# Shaping a nanobody against a RelE/ParE family toxin

The target is a bacterial type II toxin-antitoxin system toxin of the RelE/ParE family.

Target sequence: MSYNVIVSELARLDIEDAIEWYSAKQKGLGQKFLYTVKDCLKLLVINPLAYSKVYKEIRRVLTKKFSYALFYKIDRQEKLVTVYTVLHTSRNPELIGKRYNRFTE

Starting nanobody, numbered sequentially along the chain: QVQLVESGGGLVQAGGSLRLSCAASGSDISIYDMGWYRQAPGKQRDFLAVILFFDITNYADSVKGRFTISRDNAKNTAYLQMNSLKVEDTAVYYCAARRSGYSRRYYWGQGTQVTVSS

The two are predicted to dock like this:
């Protein structure tokens, strides 16, 4: 029983920006960041309901390293998870709602 | 923009194997979903396999158990291992790439011919 996980273009850009930033800091660090995000995405395939809502129907899963969060919603009927943004945990919580509203327009 | 070049096609006897390669340039494919499609003469282009950037794979029923998609991000290359080939697998095989699970925009290679003889 698994979910189909879709990662939006915005979320892919967020990941790519972080990879570039970490790669510039240290050789191989961008790749370690990417692996950490892939692990989170695989967890969402298995059980996206395990993680708490943080704003309306938006849920959040934290990366094990790098202090990032993947923000997503679930369609239980379609067994679909949509990851709409990936942000460092220090970012303003209001941005989460603004990005969600822009994504759903 | 990513550019894709397929290779590894050719003539093979039924029951044989081929490995197709899709070399990418212009962009790092590590954040792309990569896929394989084929088109037989007079038919529509058919989906075969996709590997998501986080390594989840899906296959068309017609090739499940015979074909395996893979990727090597260090070489910026995707692969299609084709085993137990049948005459009906004869087609031009295309590599495809996309940057979004919602994307209607695919980047396509020019294709490689696979011919399976009995």
């Amino acid at each position: 029983m698994s979910y189909n996980v879709i990662v939006s273009e915005l979320a892919r850009l967020d990941i790519e920006d972080a990879i570039e930033w970490y790669s510039a800091k240290q050789k191989g660090l961008g790749q370690k960041f990417l692996y950490t995000v892939k692990d989170c995405l695989k967890l969402l395939v298995i059980n996206p309901l395990a993680y708490s809502k943080v704003y309306k129907e938006i849920r959040r899963v934290l990366t094990k390293k790098f202090s990032y969060a993947l923000f997503y919603k679930i369609d239980r009927q379609e067994k679909l998870v949509t990851v709409y943004t990936v942000l460092h945990t220090s970012r303003n919580p209001e941005l989460i709602g603004k990005r969600y509203n822009r994504f759903t327009e | 923009q990513v550019q894709l070049v397929e290779s590894g096609g050719g003539l093979v006897q039924a029951g044989g194997s081929l490995r197709l390669s899709c070399a990418a340039s212009g962009s790092d494919i590590s954040i792309y979903d990569m896929g394989w499609y084929r088109q037989a003469p007079g038919k529509q282009r058919d989906f075969l396999a996709v590997i998501l950037f986080f390594d989840i794979t899906n296959y068309a029923d017609s090739v499940k158990g015979r074909f395996t998609i893979s990727r090597d991000n260090a070489k910026n290359t995707a692969y299609l291992q084709m085993n137990s080939l049948k005459v009906e697998d004869t087609a031009v095989y295309y590599c495809a790439a996309r940057r979004s699970g919602y994307s209607r925009r695919y980047y396509w290679g020019q294709g490689t011919q696979v011919t399976v003889s009995s």

Every structure and binding outcome here is a computed prediction, not a measurement.

## 1. Y32→F and D55→E

The starting nanobody is our current lead. Its Y32, in CDR1, grazes the target's R12, while D55, in CDR2, forms a salt bridge with the target's K38. What is the verdict on Y32→F with D55→E?

Result: Highly detrimental to predicted binding. The model cannot place this variant confidently. One swap removes a hydroxyl and the other lengthens an acid, and this variant alone cannot separate their effects.

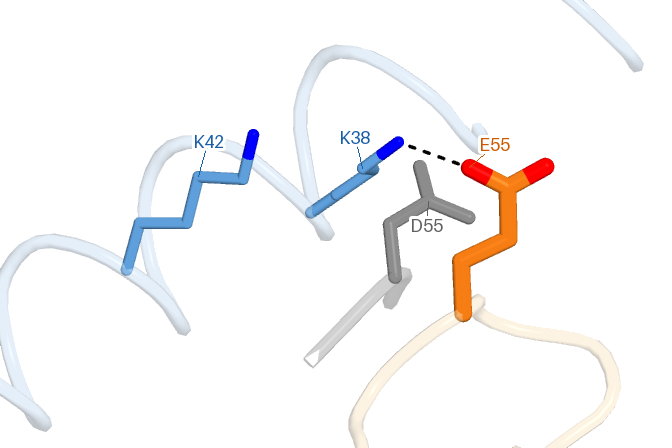
D55→E beside the target's K38 and K42, with the old side chain gray, the new one orange and target residues blue. These views use one predicted model apiece and draw its polar contacts as dashes; some don't hold up in repeat predictions, and the text doesn't count them.

## 2. I31→S

In CDR1, I31 rests against the target's helical R12 and I15, and makes a backbone hydrogen bond to R12. If the current lead acquires I31→S, which way does predicted binding move?

Result: Steeply downward, with no reliable pose. Serine has the same backbone groups, so the likelier loss is isoleucine's nonpolar bulk against the helix.

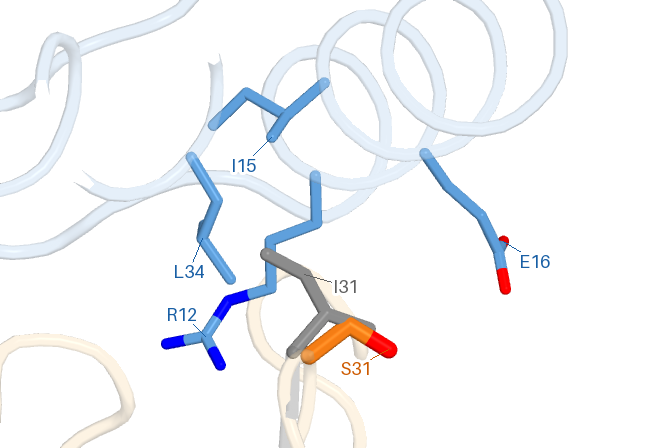
I31→S overlaid on the earlier pose, near target residues R12, I15, E16 and L34.

## 3. F53→L and G101→L

F53, in CDR2, nestles among the target's V7, R12, I15, L34 and L41. G101, in CDR3, hydrogen-bonds backbone to backbone with the target's strand at V7. Do F53→L and G101→L compromise recognition?

Result: Yes, predicted recognition suffers badly, and the binding mode becomes uncertain. Leucine may underfill the space around position 53, crowd the strand at 101, or both.

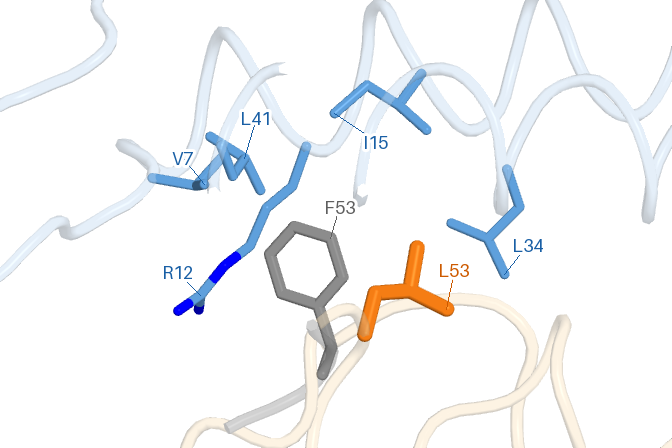
F53→L among target residues V7, R12, I15, L34 and L41.

## 4. D55→E

Now D55→E comes alone, at the aspartate that pairs with the target's K38. Should we consider it a downgrade from the current lead?

Result: Yes, a large predicted downgrade, without a trustworthy pose. This swap could account for variant 1 by itself. The charge is unchanged, so the extra methylene probably misplaces the carboxylate or disturbs the loop.

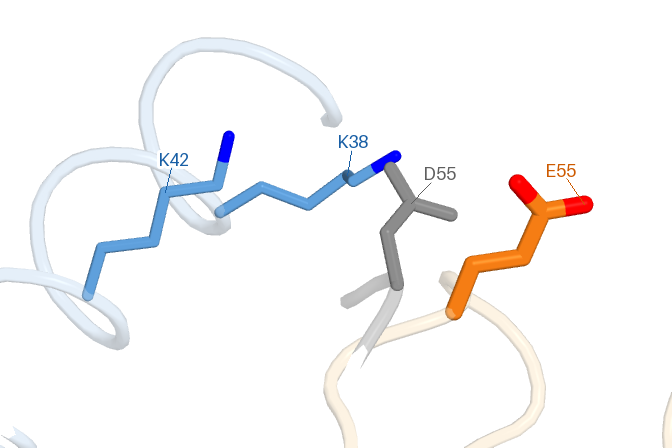
D55→E next to the target's K38 and K42.

## 5. D33→E and F54→Y

D33, in CDR1, forms a salt bridge with the target's R12. F54, in CDR2, lies against the target's V5, K38 and L41. Can D33→E with F54→Y be regarded as beneficial?

Result: No, the pair is predicted to be very harmful, and no convincing complex emerges. A longer acid might strain the salt bridge, or the new hydroxyl might be buried without a partner. Neither swap is tested separately.

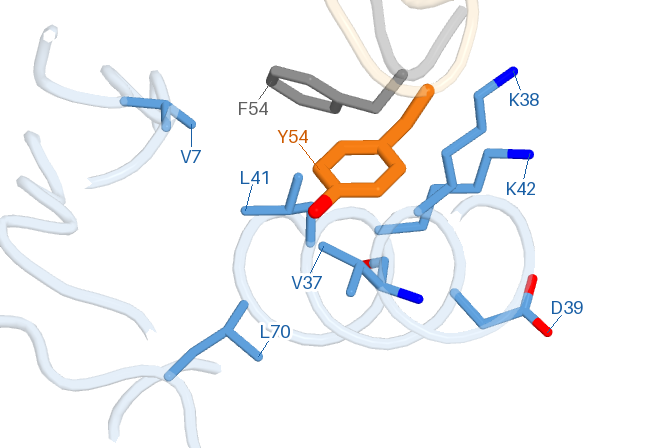
F54→Y superposed on the earlier pose, with target residues including V7, K38, L41 and K42.

## 6. S100→T

S100, in CDR3, touches E9 on the target's helix. Does S100→T leave the target more firmly bound than the current lead does?

Result: No, far less firmly, by prediction, and the docking is uncertain. Threonine keeps the hydroxyl but branches right beside the backbone, which may not suit this bend of the loop.

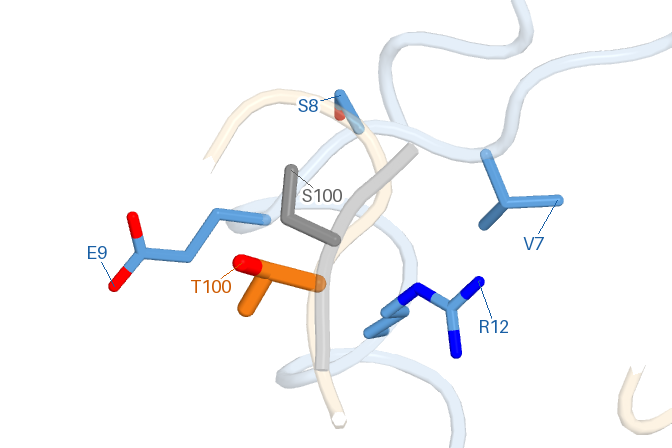
S100→T near the target's V7, S8, E9 and R12.

## 7. S30→T

S30, in CDR1, makes only glancing contact with the target's L34. What is the verdict on S30→T?

Result: Strongly detrimental in the model, which settles on no dependable pose. So faint a contact does not explain so large a drop.

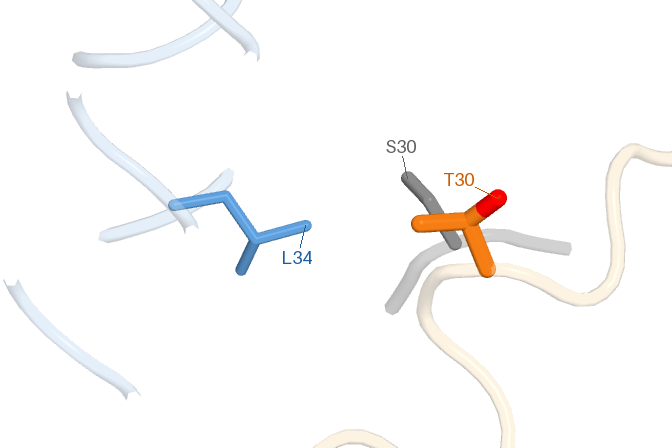
S30→T beside the target's L34.

## 8. D33→L and R99→H

The binder's D33 pairs with the target's R12. R99, in CDR3, makes a backbone hydrogen bond to that same arginine and a salt bridge with the target's E16. With D33→L and R99→H, where does predicted binding go?

Result: Sharply down, and the variant cannot be positioned with confidence. Leucine cannot form a salt bridge, and histidine is usually uncharged, so either lost charge could matter.

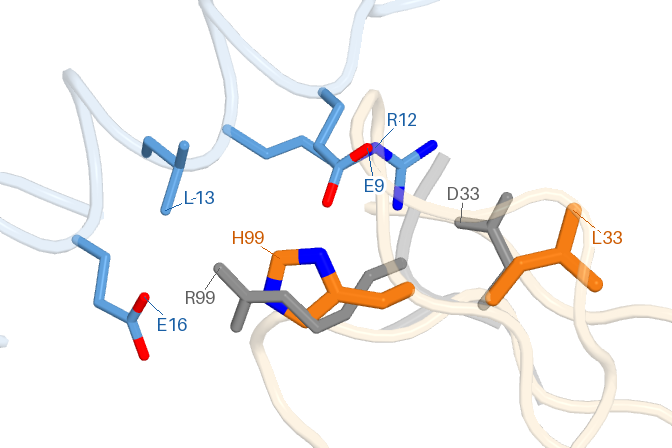
R99→H and D33→L mapped onto the earlier pose, near target residues E9, R12, L13 and E16.

## 9. D55→T and S100→E

The binder's D55 offsets the charge of the target's K38, and its S100 leans on the target's E9. Do D55→T and S100→E compromise recognition?

Result: Yes, severely, according to the prediction, which yields no firm pose. Threonine gives up the salt bridge, and glutamate may be too long for position 100. We cannot divide the blame.

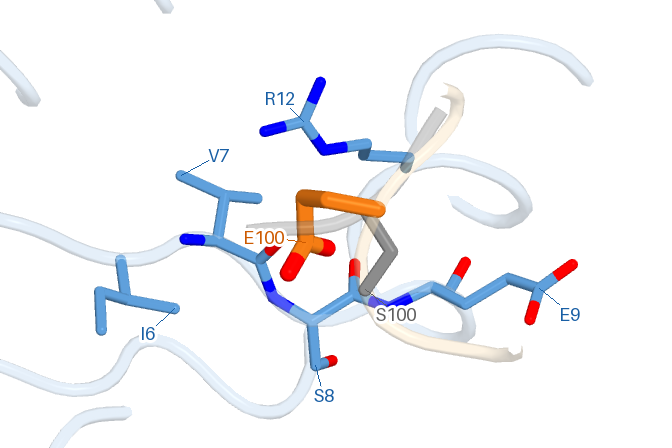
S100→E set on the earlier pose, near the target's V7, S8, E9 and R12.

## 10. G101→F

The binder's G101 pairs its backbone with the target's V7. Is G101→F a downgrade from the current lead?

Result: Yes, a major predicted downgrade. F101 touches the target's I6, but the hydrogen bond to V7 disappears. Elsewhere, the binder's I56 gains contact with the target's V45, while its Y102 loses the target's F103. The ring probably pushes CDR3 off the strand, and the new packing does not appear to compensate.

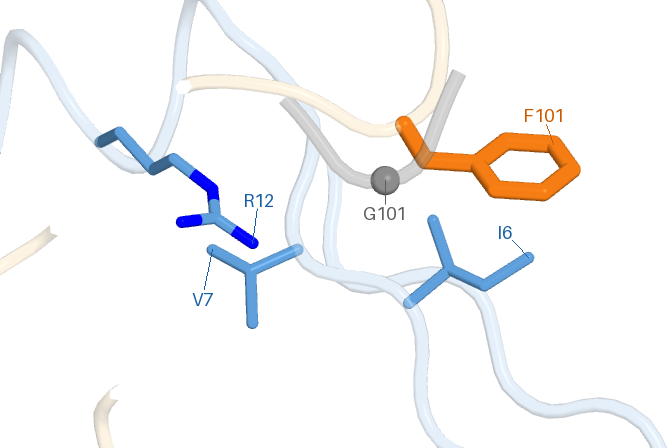
G101→F alongside target residues I6, V7 and R12.

## 11. L52→P

L52, in CDR2, only brushes the target's V5. Can L52→P be regarded as beneficial?

Result: No, it is computed to be highly detrimental, leaving the pose unresolved. Proline restricts the backbone and lacks an amide hydrogen, so it may distort the loop that presents the binder's F53 and F54.

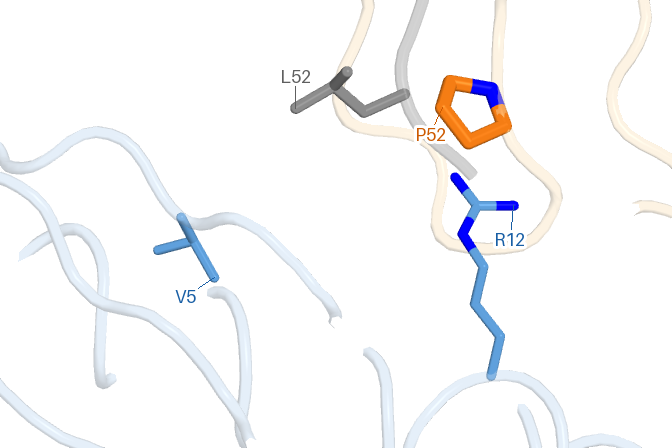
L52→P with the target's V5 and R12.

## 12. R99→H and S100→N

The binder's R99 bonds to the target's R12 and E16, and its neighbor S100 touches the target's E9. Do R99→H and S100→N leave the target more firmly bound?

Result: Yes, more firmly in the prediction, and this variant becomes the current lead. H99 keeps the backbone hydrogen bond to R12, trades the E16 salt bridge for a hydrogen bond, and fits against the target's R12, L13 and E16. N100 still touches E9 and now hydrogen-bonds to it.

A closer fit to the helix may outweigh the lost charge, though neither swap can claim the gain alone. Since H99 is acceptable here, suspicion in variant 8 shifts toward D33→L.

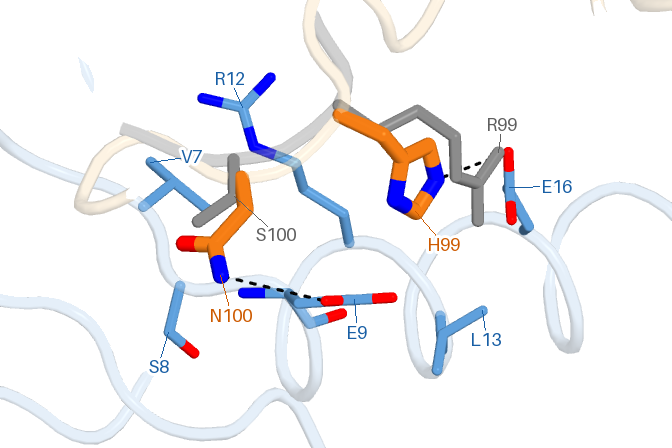
R99→H and S100→N near target residues E9, R12, L13 and E16.

## 13. I31→Q and I56→Y

In the current lead, I31 contacts the target's R12, I15 and E16, with its backbone hydrogen bond to R12 intact. I56, in CDR2, skims the target's V45. What is the verdict on I31→Q with I56→Y?

Result: Very detrimental to predicted binding, with no credible pose. As with serine, a polar side chain at 31 may cover the helix poorly, but the bulky tyrosine could also contribute.

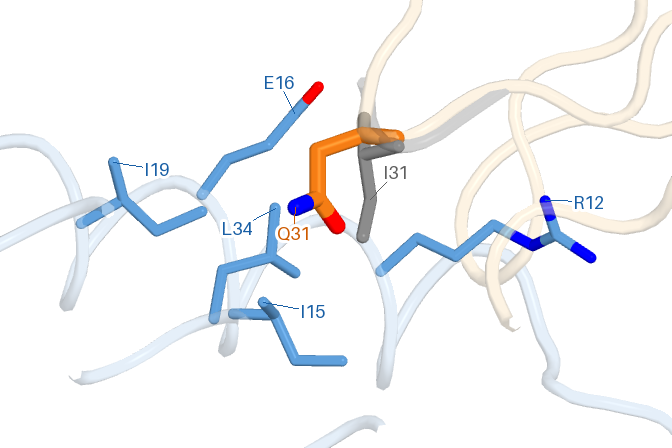
I31→Q overlaid on the earlier pose, with target residues including R12, I15 and E16.

## 14. L52→N and F53→L

The binder's L52 lies just within reach of the target's V5, while F53 occupies the largely nonpolar patch around the target's V7, I15, L34 and L41. If the current lead acquires L52→N and F53→L, which way does predicted binding move?

Result: A long way down, and the placement is unreliable. F53→L has now appeared in two poor variants, which suggests the ring matters, although a second swap accompanies it each time.

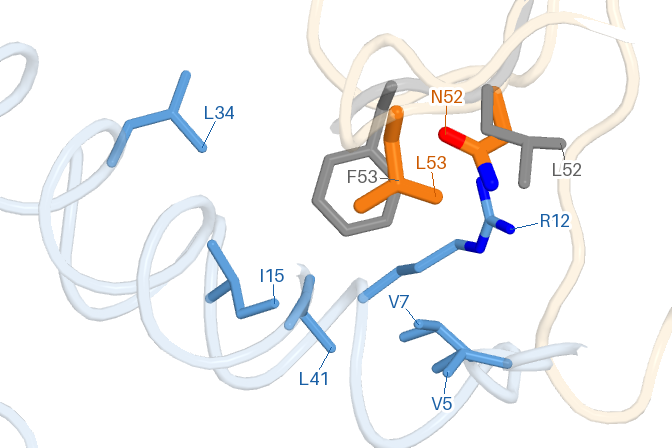
F53→L and L52→N superposed on the earlier pose, near the target's V5, V7, I15, L34 and L41.

## 15. N100→D

The binder's N100 touches the target's E9 and hydrogen-bonds to it. Does N100→D compromise recognition?

Result: No, predicted recognition improves, and D100 joins H99 in the current lead. The aspartate stays against E9 and hydrogen-bonds to its backbone, despite bringing two negative charges close together.

Backbone amides at the start of a helix often lack partners, and a short carboxylate is well suited to cap them. That benefit plausibly outweighs the repulsion. It also cautions us against blaming charge alone for the glutamate in variant 9.

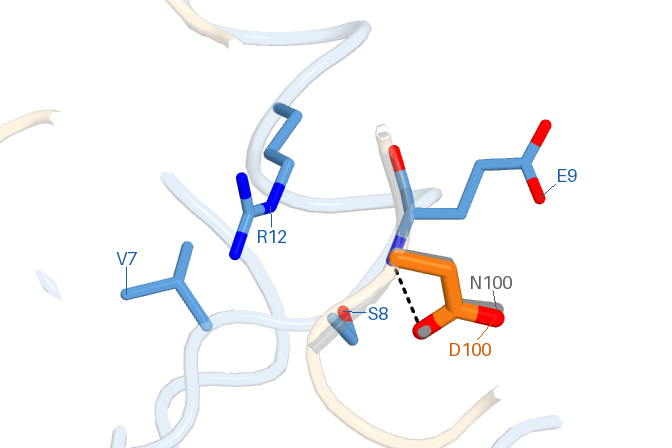
N100→D beside target residues V7, S8, E9 and R12.

## 16. F53→Y and R98→Y

The binder's F53 is surrounded by the target's V7, R12, I15, L34 and L41, whereas R98, in CDR3, hardly reaches the target's R12. Is F53→Y with R98→Y a downgrade?

Result: Yes, a severe predicted downgrade, with no well-defined complex. A hydroxyl at 53 may be unwelcome among nonpolar neighbors, or losing R98 may unsettle CDR3.

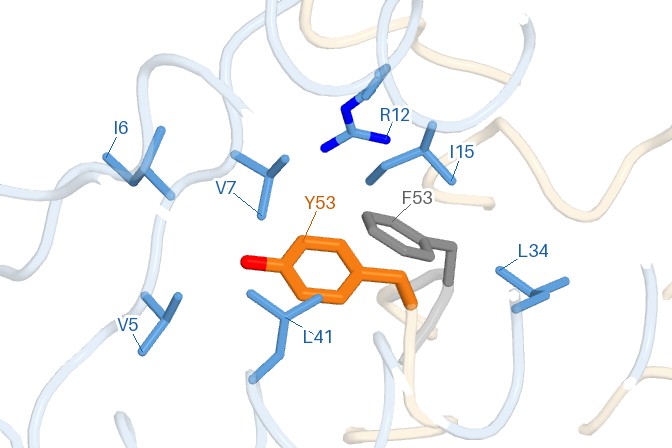
F53→Y mapped onto the earlier pose, with target residues including V7, I15, L34 and L41.

## 17. D33→Y and G101→S

The binder's D33 holds the target's R12 by charge, and G101 holds the target's V7 through the backbone. Can D33→Y with G101→S be regarded as beneficial?

Result: No, predicted binding falls drastically, and the pose is in doubt. Tyrosine removes the salt bridge, and even serine may crowd the strand. Either could be responsible.

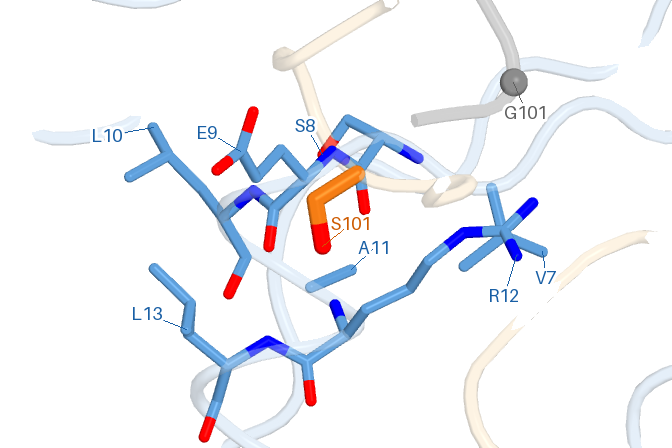
G101→S set on the earlier pose, with target residues including V7, S8, E9 and R12.

## 18. F53→V and F54→I

Together, the binder's F53 and F54 cover the target's V5, V7, R12, I15, L34, K38 and L41. Do F53→V and F54→I leave the target more firmly bound?

Result: No, the expected hold is much weaker, and the model finds no secure arrangement. Both replacements are hydrophobic, but smaller, branched side chains probably cannot fill the space as the rings do.

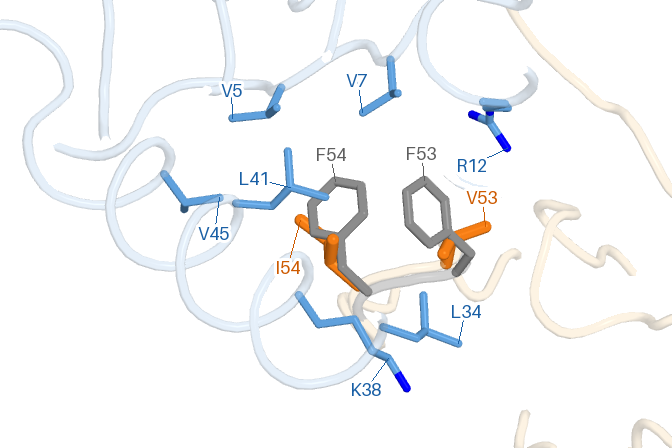
F53→V and F54→I overlaid on the earlier pose, with target residues including V5, V7, L34 and L41.

## What this target wants

The best design is variant 15, which carries R99→H and S100→D. It has a confidently modeled interface and is predicted to bind far better than the starting nanobody.

Final sequence: QVQLVESGGGLVQAGGSLRLSCAASGSDISIYDMGWYRQAPGKQRDFLAVILFFDITNYADSVKGRFTISRDNAKNTAYLQMNSLKVEDTAVYYCAARHDGYSRRYYWGQGTQVTVSS

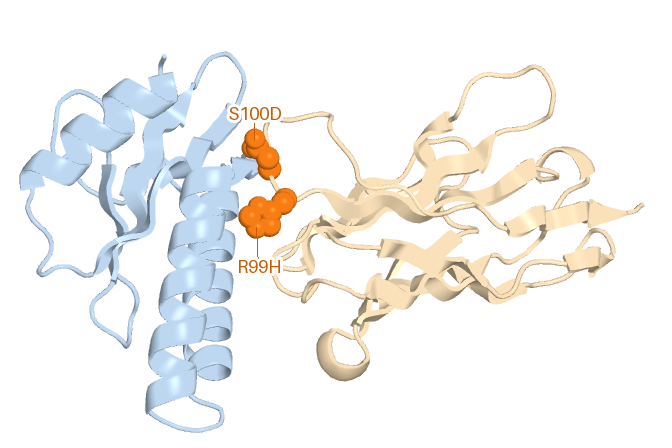
The final complex, with the target pale blue, the binder pale orange and side chains that differ from the start as orange spheres.

The predictions favor a nonpolar core in the binder: I31 against the target's R12, I15 and E16, and phenylalanines at 53 and 54 spanning the target's V5–V7 strand and its helical L34 and L41. Beside that core they favor short acids, with D33 facing the target's R12 and D55 facing its K38. The evidence is most direct for 31 and 55, since 33, 53 and 54 change only in paired swaps.

In CDR3, they favor histidine at 99 against the target's R12, L13 and E16, together with aspartate at 100 to meet the backbone of E9. Glycine at 101 appears to let the loop pair with the target's V7. The binder's Y102, never swapped, rests on the target's I6, T82 and F103 and hydrogen-bonds to T82 in the final model.

The predictions argue against a small polar residue at 31, a longer acid at 55, threonine at 100 and bulk at 101, and more tentatively against replacing D33 or either phenylalanine. Even light contacts deserve care, since threonine at 30 and proline at 52 each bring a large predicted loss.